Student: The target is ThiS family protein, and residues are numbered sequentially along each chain. Target sequence: MAKLRLLKTGHGDLCLAEWDKDRPETITDAAAAFAEHFTPGRLAFRLDGPGQTRPIRAFDATAPEILLVPAIQGG
The binder is an antibody Fv. Starting heavy and light chains: VH: EVQLVESGGGLVQPGGSLRLSCAASGFTFSSAYMHWVRQAPGKGLEWVASIDTSDGSTSYADSVKGRFTISADTSKNTAYLQMNSLRAEDTAVYYCARDTESDGLDDYLGSGGIILYWGQGTLVTVSS VL: DIQMTQSPSSLSASVGDRVTITCRASQSIYYSLAWYQQKPGKAPKLLIYSAFLLLSGVPSRFSGSRSGTDFTLTISSLQPEDFATYYCQQSGSGPGTFGQGTKVEIK

Modelled complex:
């Protein structure tokens, strides 16, 4: 099962959805969760292993894991 | 520009009390998650206390619980650390610090977070 | 009560060297890890958050990565301004716990 997670900077993480690439209803539900939580001020990444992070701008059902994080603006 | 200016440090005897202040500007203080972090001379960083200024919720390191109180006055944009029953091991530079993600989000309740902005620090020396 | 074990405690390096600093968390913190730089007499400053994200304005020679509970800060080509003490901080559970620091000194 692939996972969609939200990292709450400083406060842990939540699993927002899980999906199975072979079960279309799970993909549809995960895409909806992604759209709901990928709000302005957040970044999305697909995670494919250690050091394997890649930015995405849309739900990617082929990813084993998707992470949403808040964008922090430095001074 | 975010600024945090600590004051109130000084020399105090063991068992004494001291109140630190952190005057804040450049952000919405009424919805911020604020921290005190200390550093004993020649040592590393230690989180001390946190407050969510939006609802007044607080948390403390075990080493200070019951002795220190963090508070905030949103009308003055100022956070405070009241330190009672001071011990020699409380000797440190005390930094006021602002969390990156405390602007009114309910899911940031708890023990503290990632610190983007730091004050210059104020030295507290506890010695007889 | 998550402990962060940072290594090495100090290192000596020359300008241009590749430098690697490691933190290990005592339990899973997922990606909830930050790296800070502190120069003598100054407050720390944030470099990296969420284990791998550079704060805006931080030079691209800094990078971070996660493998399980092991986290790495890498400086690809050390510059004179990079001689400092570096701290990791977990933010996954409980109060934000710092590693004990790594002092990077000129060789």
């Amino acid at each position: 099962m692939a996972k969609l997670r939200l990292l709450k900077t400083g406060h842990g993480d939540l699993c927002l959805a899980e999906w199975d690439k072979d079960r279309p209803e799970t993909i549809t539900d995960a895409a909806a969760a992604f759209a709901e939580h990928f709000t302005p001020g957040r970044l999305a990444f697909r995670l494919d292993g250690p050091g394997q992070t890649r930015p995405i701008r849309a739900f990617d059902a082929t990813a084993p894991e998707i992470l949403l994080v808040p964008a922090i603006q430095g001074g | 520009e975010v600024q945090l200016v600590e004051s109130g440090g000084g020399l105090v005897q063991p068992g004494g009390s001291l109140r630190l202040s952190c005057a804040a500007s450049g952000f919405t203080f009424s919805s911020a998650y604020m921290h005190w972090v200390r550093q004993a001379p020649g040592k590393g960083l230690e989180w001390v206390a946190s407050i969510d200024t939006s609802d007044g919720s607080t948390s403390y390191a075990d080493s200070v619980k019951g002795r220190f109180t963090i508070s905030a006055d949103t009308s003055k944009n100022t956070a405070y650390l009241q330190m009672n029953s001071l011990r020699a091991e409380d000797t440190a530079v005390y930094y006021c610090a602002r969390d990156t993600e405390s602007d009114g989000l309910d899911d940031y309740l708890g023990s503290g977070g990632i610190i983007l902005y730091w004050g210059q620090g104020t030295l507290v020396t506890v010695s007889s | 009560d998550i402990q962060m074990t940072q290594s090495p405690s100090s290192l000596s390096a020359s300008v241009g060297d590749r430098v690697t600093i490691t933190c290990r968390a005592s339990q899973s913190i997922y990606y909830s890890l930050a790296w800070y730089q502190q120069k003598p007499g100054k407050a720390p400053k944030l470099l990296i958050y969420s284990a791998f994200l550079l704060l805006s304005g931080v030079p691209s020679r800094f990078s971070g990565s996660r493998s399980g509970t092991d986290f790495t800060l890498t400086i690809s080509s050390l510059q004179p301004e990079d001689f400092a003490t570096y701290y990791c901080q977990q933010s996954g559970s409980g109060p934000g716990t710092f590693g004990q620091g790594t002092k990077v000194e000129i060789k």
Structures and binding changes alike are computed, by a model that scores predicted interfaces, and nothing here is measured. The first round changes heavy Tyr33, in CDR-H1, which only grazes the target's His11, and light Phe52, in CDR-L2, which rests against the target's Phe45 and Thr53. I only have budget for mutations that improve binding. Does heavy Tyr33Gly + light Phe52Ile qualify?

Tutor: It doesn't; predicted binding goes down, and the starting design stays the working design. Heavy Gly33 no longer meets the target, and light Ile52 keeps Thr53 but loses Phe45. A likely reason is that Ile has no aromatic ring to set against Phe45, though the pair can't tell us how much each mutation costs.

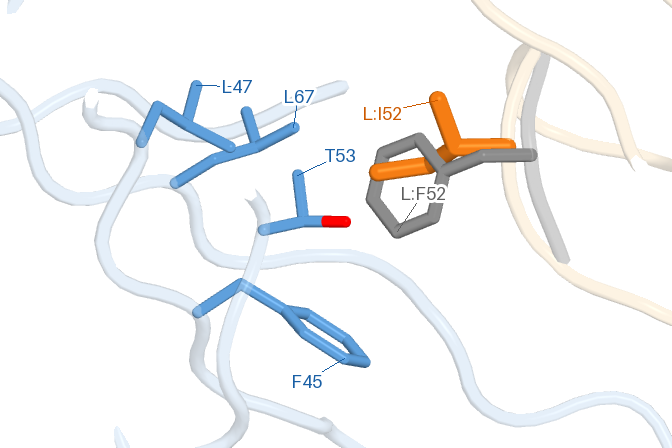
Close-up of light Phe52Ile, with the old side chain in gray, the new one in orange and the target's Phe45, Leu47, Thr53 and Leu67 in blue. Throughout, dashed lines are the polar contacts of just the one model drawn; the text follows the consensus of the predictions, so the two can differ.

Student: Now CDR-H3. Heavy Asp107 has no lasting contact with the target. Does heavy Asp107Arg reduce binding?

Tutor: No, predicted binding holds, at about the level of the working design, which is kept unchanged. Arg107 finds no lasting contact either. The side chain reverses its charge and grows longer, yet the model seems indifferent, probably because this position points at nothing on the target.

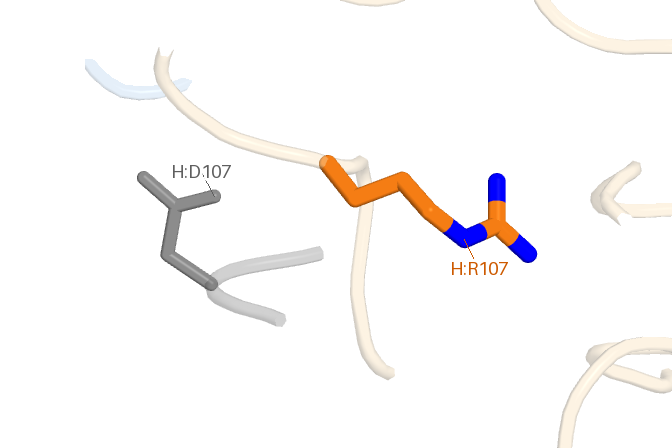
Close-up of heavy Asp107Arg, with the old binder laid onto the new pose and no target residue close enough to be drawn.

Student: Further along the same loop, heavy Gly112 lightly touches the target's Gly10. Does heavy Gly112Lys disrupt the binder's association with the target?

Tutor: Yes, the model expects association to be disrupted, so the working design stays as it was. Lys112 still makes only a light touch on Gly10, so the contacts themselves say little about the loss. One inference is that a long, charged side chain is hard to fit where glycine had none.

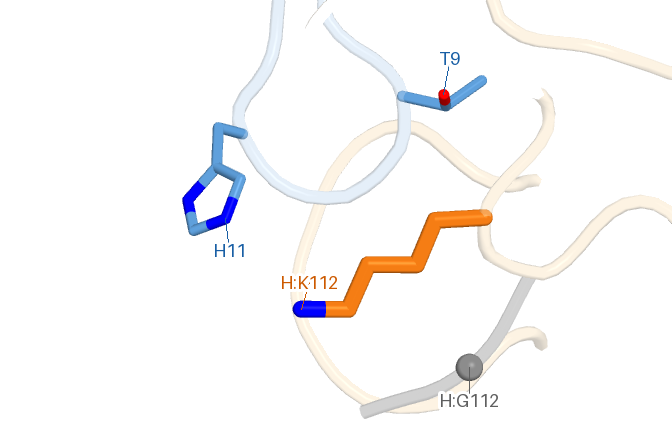
Close-up of heavy Gly112Lys, with the old binder laid onto the new pose and the target's Thr9 and His11 drawn.

Student: Heavy Tyr108, also in CDR-H3, looks busier. It lies against the target's Lys8 and His11, and its backbone hydrogen-bonds to His11. What would you expect if heavy Tyr108Leu were applied to the working design and then tested against the target?

Tutor: Expect roughly unchanged binding, according to the prediction, and no change of working design. Leu108 gives up nearly everything, keeping a faint touch on Lys8. That suggests the tyrosine's contacts, however numerous, contribute little to the predicted binding.

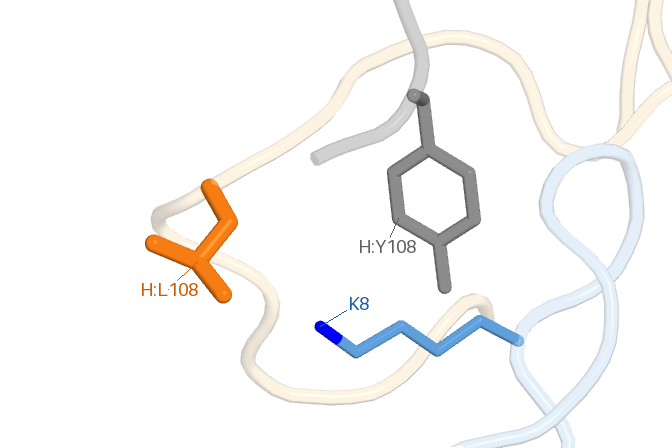
Close-up of heavy Tyr108Leu, with the old binder laid onto the new pose and the target's Lys8 drawn.

Student: On the light chain, Tyr49 is a framework residue. Its side chain hydrogen-bonds to the backbone of the target's Ile72 and also rests against that residue. Does light Tyr49Leu render the binder less effective at binding the target?

Tutor: Yes, less effective by the model's estimate, and the working design carries on without it. Leu49 still lies against Ile72, but the hydrogen bond is gone. Nearby, light Leu53 trades Val69 for Leu43, light Phe52 reaches Leu47, and heavy Leu105 reaches Pro70. Those greasy gains don't make up the difference, and the likely reason is that leucine has no polar group with which to replace the lost hydrogen bond.

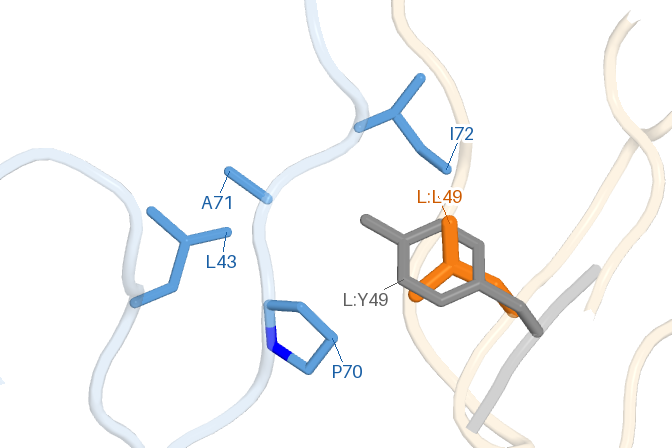
Close-up of light Tyr49Leu, with the target's Leu43, Pro70, Ala71 and Ile72 drawn.

Student: Back to heavy Tyr108, this time with a partner. Light Tyr30, in CDR-L1, sits against the target's Arg5, Asp13, Glu65 and Leu67 and hydrogen-bonds to Glu65. If I can only pay for improvements, does heavy Tyr108Phe + light Tyr30Met qualify?

Tutor: It doesn't; predicted binding drops by a large margin, and the working design is unchanged. Phe108 actually gains neighbors, touching Thr9, Pro70 and Ile72, with a backbone hydrogen bond to Thr9. Heavy Asp107 even forms a salt bridge with Arg42. Met30, though, keeps only Arg5 and Asp13. Methionine can't replace tyrosine's hydrogen bond to Glu65, which may be much of the cost, but the two mutations came together and neither can be blamed alone.

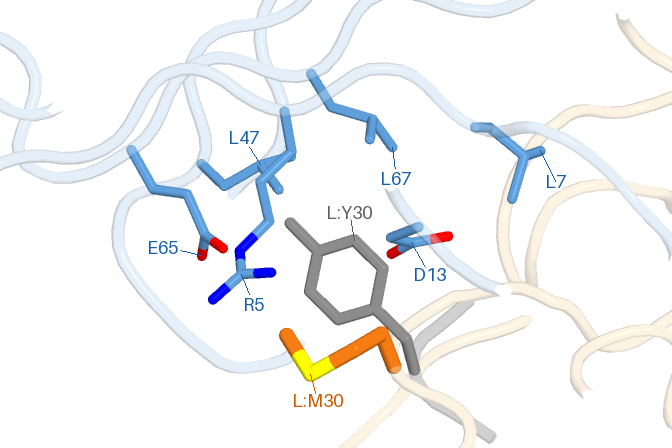
Close-up of light Tyr30Met, with the target's Arg5, Leu7, Asp13, Leu47, Glu65 and Leu67 drawn.

Student: The working design still has heavy Tyr108, beside Lys8 and His11. Does heavy Tyr108Lys, on its own, reduce binding to the target?

Tutor: No, binding is predicted to hold, neither better nor worse, so the tyrosine stays for now. Lys108 has no lasting contact, perhaps because a positive side chain has little reason to settle beside the target's positive Lys8. As with leucine, losing the tyrosine's contacts costs nothing noticeable.

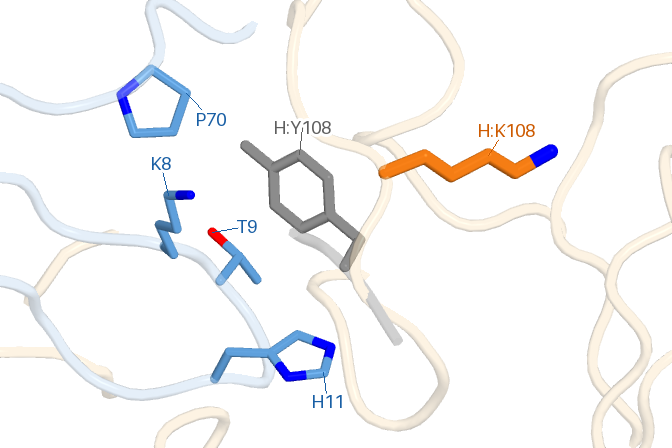
Close-up of heavy Tyr108Lys, with the target's Lys8, Thr9, His11 and Pro70 drawn.

Student: Let me try that position once more, paired with light Ser50 in CDR-L2, which just brushes the target's Leu7 and Val69. Does heavy Tyr108Asn + light Ser50Ala disrupt the binder's association with the target?

Tutor: No, association is promoted in the model's view, and this pair becomes the working design. The contacts don't explain why. Asn108 touches nothing lasting, Ala50 brushes the same two residues as before, and light Leu55 even loses Gly74. The gain belongs to the pair, since neither mutation was tried alone.

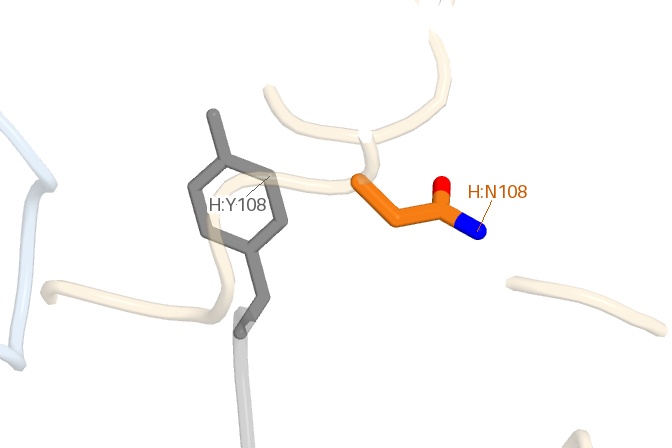
Close-up of heavy Tyr108Asn, with the old binder laid onto the new pose and no target residue close enough to be drawn.

Student: From that new working design, consider light Gly92 in CDR-L3. It pairs backbone to backbone with the target's Gly12. What would you expect if light Gly92Asp were applied and then tested against the target?

Tutor: Expect stronger binding, probably; the model ranks it better, and it becomes the working design. Asp92 keeps the backbone pairing with Gly12 and extends it to His11. Its charge lies near the target's Asp13, which should be unfavorable, so the benefit probably comes from elsewhere. Heavy Asp103 now forms a salt bridge with Arg42 and touches Pro70, and heavy Tyr117 reaches Gly74. The attraction between Asp103 and Arg42 is a plausible source of the gain.

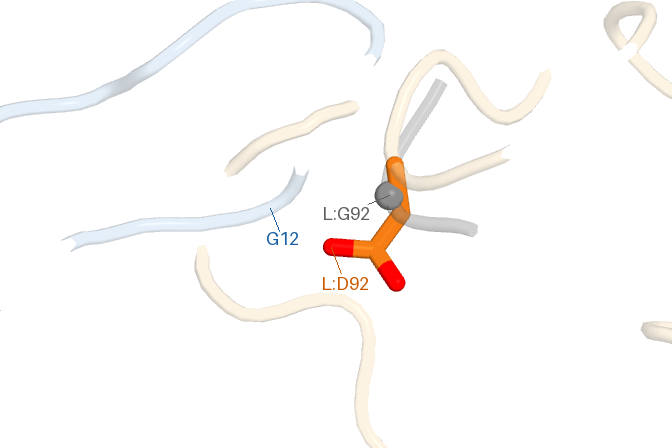
Close-up of light Gly92Asp, with the target's Gly12 drawn.

Student: Next, heavy Ser111 in CDR-H3, whose backbone hydrogen-bonds to His11, together with light Tyr49 and its hydrogen bond to the backbone of Ile72. Does heavy Ser111Arg + light Tyr49Asp render the binder less effective at binding the target?

Tutor: Yes, it's predicted to be less effective, and the working design keeps both original residues. Arg111 only skims His11, without the hydrogen bond. Asp49 still lies against Ile72 but loses its hydrogen bond too, and light Leu55 comes away from Ile72. Asp is short and charged, a likely poor stand-in for tyrosine beside a greasy isoleucine, though the share owed to each mutation is unknown.

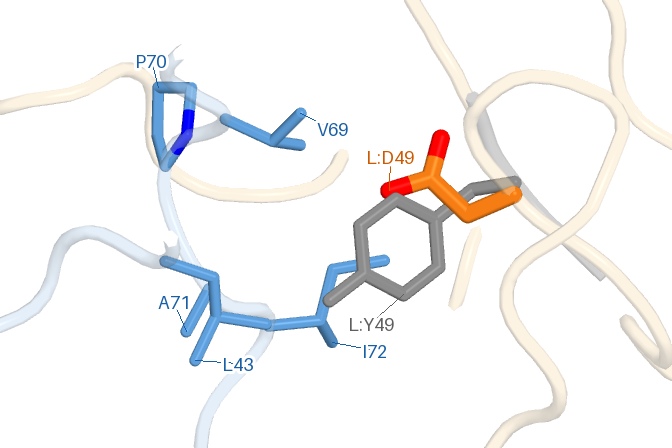
Close-up of light Tyr49Asp, with the target's Leu43, Val69, Pro70, Ala71 and Ile72 drawn.

Student: Light Leu53, in CDR-L2, rests against the target's Phe45 and Val69, while light Asp92 pairs with the backbones of His11 and Gly12. With money only for improvements, should I buy light Leu53Gly + light Asp92Ser?

Tutor: No; predicted binding goes down, and the working design stands. Gly53 has no side chain to cover Phe45 and Val69, a likely part of the loss. Ser92 keeps the backbone pairing and sheds the like charge near Asp13, yet heavy Asp103 loses both Arg42 and Pro70, and heavy Leu109 loses His11. The two causes can't be separated here.

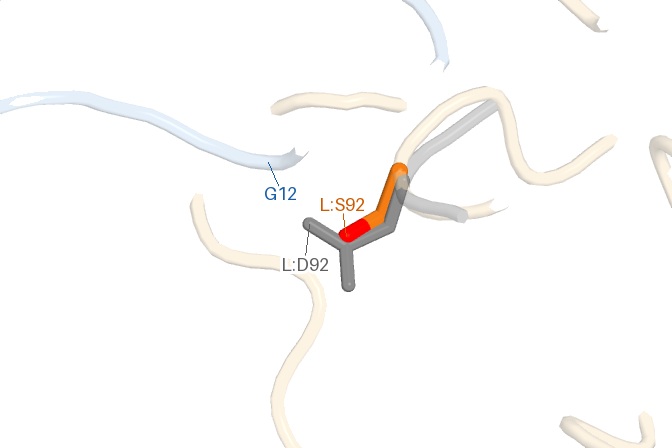
Close-up of light Asp92Ser, with the target's Gly12 drawn.

Student: In the working design, heavy Ile114, in CDR-H3, sits against the target's Thr9 and Ile72. Does heavy Ile114Thr reduce binding to the target?

Tutor: Yes, the model predicts a reduction, so isoleucine stays in the working design. Thr114 merely brushes Thr9 and loses Ile72, while heavy Asp103 lets go of Pro70 and heavy Tyr117 of Gly74. Threonine is smaller and more polar than isoleucine, which probably suits greasy Ile72 less well.

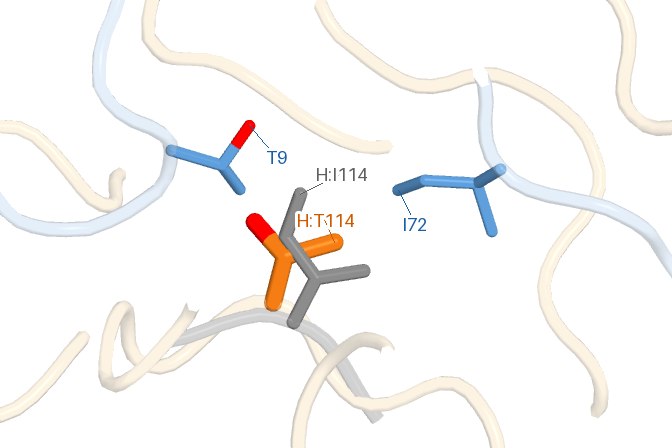
Close-up of heavy Ile114Thr, with the target's Thr9 and Ile72 drawn.

Student: Heavy Gly112 now pairs backbone to backbone with Gly10, and light Leu53 still covers Phe45 and Val69. Does heavy Gly112Glu + light Leu53Phe disrupt the binder's association with the target?

Tutor: Yes, and the predicted disruption is large; the working design is untouched. Glu112 picks up a hydrogen bond and contact with His11 but loses the pairing with Gly10. Phe53 swaps Val69 for Leu43 while keeping Phe45. Heavy Asp103 loses Arg42 and Pro70, and heavy Leu109 loses His11. Putting a bulky, charged side chain in place of glycine may have shifted the loop, but the pair leaves that unproven.

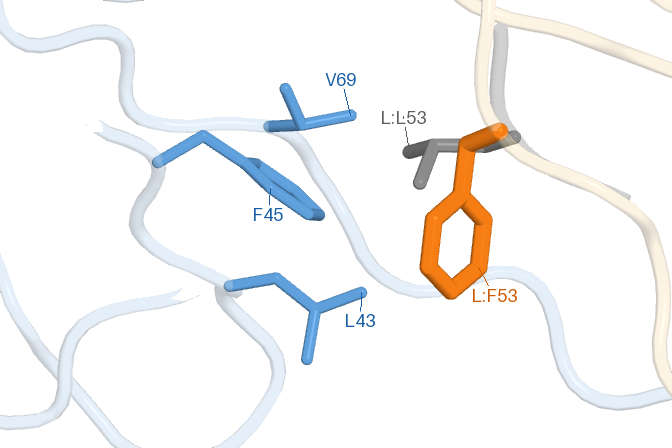
Close-up of light Leu53Phe, with the target's Leu43, Phe45 and Val69 drawn.

Student: Heavy Leu109, in CDR-H3, leans on the target's His11. What would you expect from heavy Leu109Ile?

Tutor: Expect roughly unchanged binding; the prediction puts it level with the working design, which therefore stays. Ile109 loses the lasting contact with His11, so that contact seems to matter little by itself.

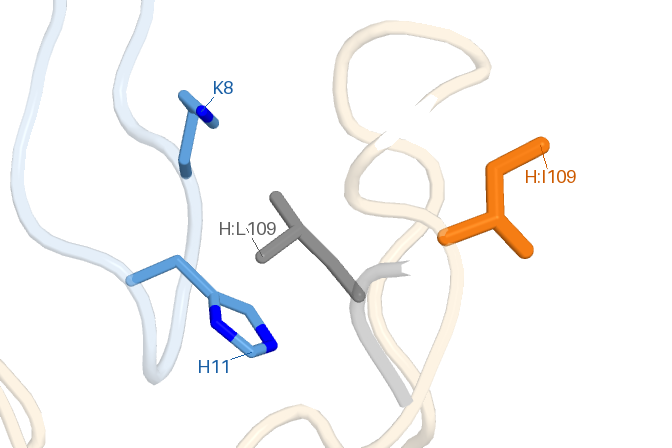
Close-up of heavy Leu109Ile, with the target's Lys8 and His11 drawn.

Student: Light Leu53 again, against Phe45 and Val69, now with light Ser91 in CDR-L3, which pairs backbone to backbone with Gly10. Is the binder less effective against the target with light Leu53Phe + light Ser91Asn?

Tutor: Yes, less effective, as the model sees it, and the working design remains. Phe53 again trades Val69 for Leu43. Asn91 keeps the Gly10 pairing and adds Thr9. On the heavy chain, Asn108 gains His11 and Leu105 gains Arg42, but Asp103 loses Pro70, Leu109 loses His11 and Tyr117 loses Gly74. Phenylalanine's extra bulk may fit poorly here, though Asn91 could share the blame.

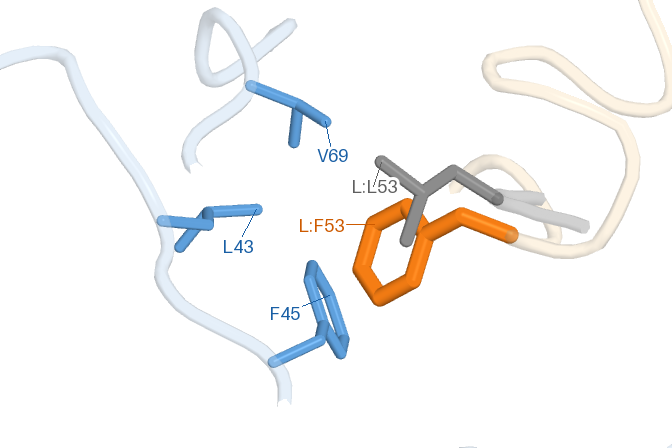
Close-up of light Leu53Phe, with the target's Leu43, Phe45 and Val69 drawn.

Student: So which design is best overall?

Tutor: The one carrying heavy Tyr108Asn, light Ser50Ala and light Gly92Asp. It's predicted to bind far better than the start, though whether it really binds is unknown. Its heavy and light chains: VH: EVQLVESGGGLVQPGGSLRLSCAASGFTFSSAYMHWVRQAPGKGLEWVASIDTSDGSTSYADSVKGRFTISADTSKNTAYLQMNSLRAEDTAVYYCARDTESDGLDDNLGSGGIILYWGQGTLVTVSS VL: DIQMTQSPSSLSASVGDRVTITCRASQSIYYSLAWYQQKPGKAPKLLIYAAFLLLSGVPSRFSGSRSGTDFTLTISSLQPEDFATYYCQQSDSGPGTFGQGTKVEIK

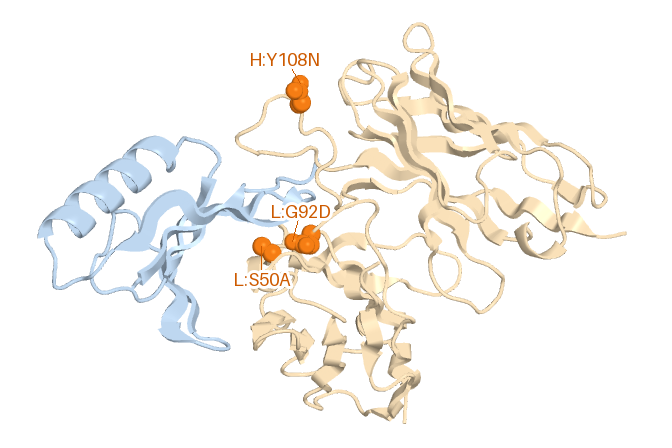
The whole final complex, with the target in pale blue, the binder in pale orange and the side chains that differ from the start as orange spheres.

Student: What does this target want from a binder?

Tutor: The predictions favor a greasy surface with a few well-placed polar groups. Near the target's Ile72, light Tyr49 should keep a side chain that both covers the isoleucine and hydrogen-bonds to its backbone; leucine alone falls short. Heavy Ile114 should stay greasy, since threonine is predicted to weaken binding.

Around Phe45 and Val69, light Leu53 looks well sized: glycine and phenylalanine both appear only in losing combinations. Light Phe52 and light Tyr30 also look worth keeping, for an aromatic ring near Phe45 and a hydrogen bond to Glu65, but their replacements were tested only with partners.

At heavy Gly112, avoid large charged side chains: lysine loses alone, and glutamate loses in a pair. Light Asp92 is favored over glycine, perhaps through heavy Asp103 meeting Arg42 rather than through its own contacts.

Heavy 107 and 109 tolerate the single changes tried. Heavy 108 tolerates leucine or lysine, and asparagine belongs to a winning pair, so its many starting contacts were a poor guide to its predicted importance.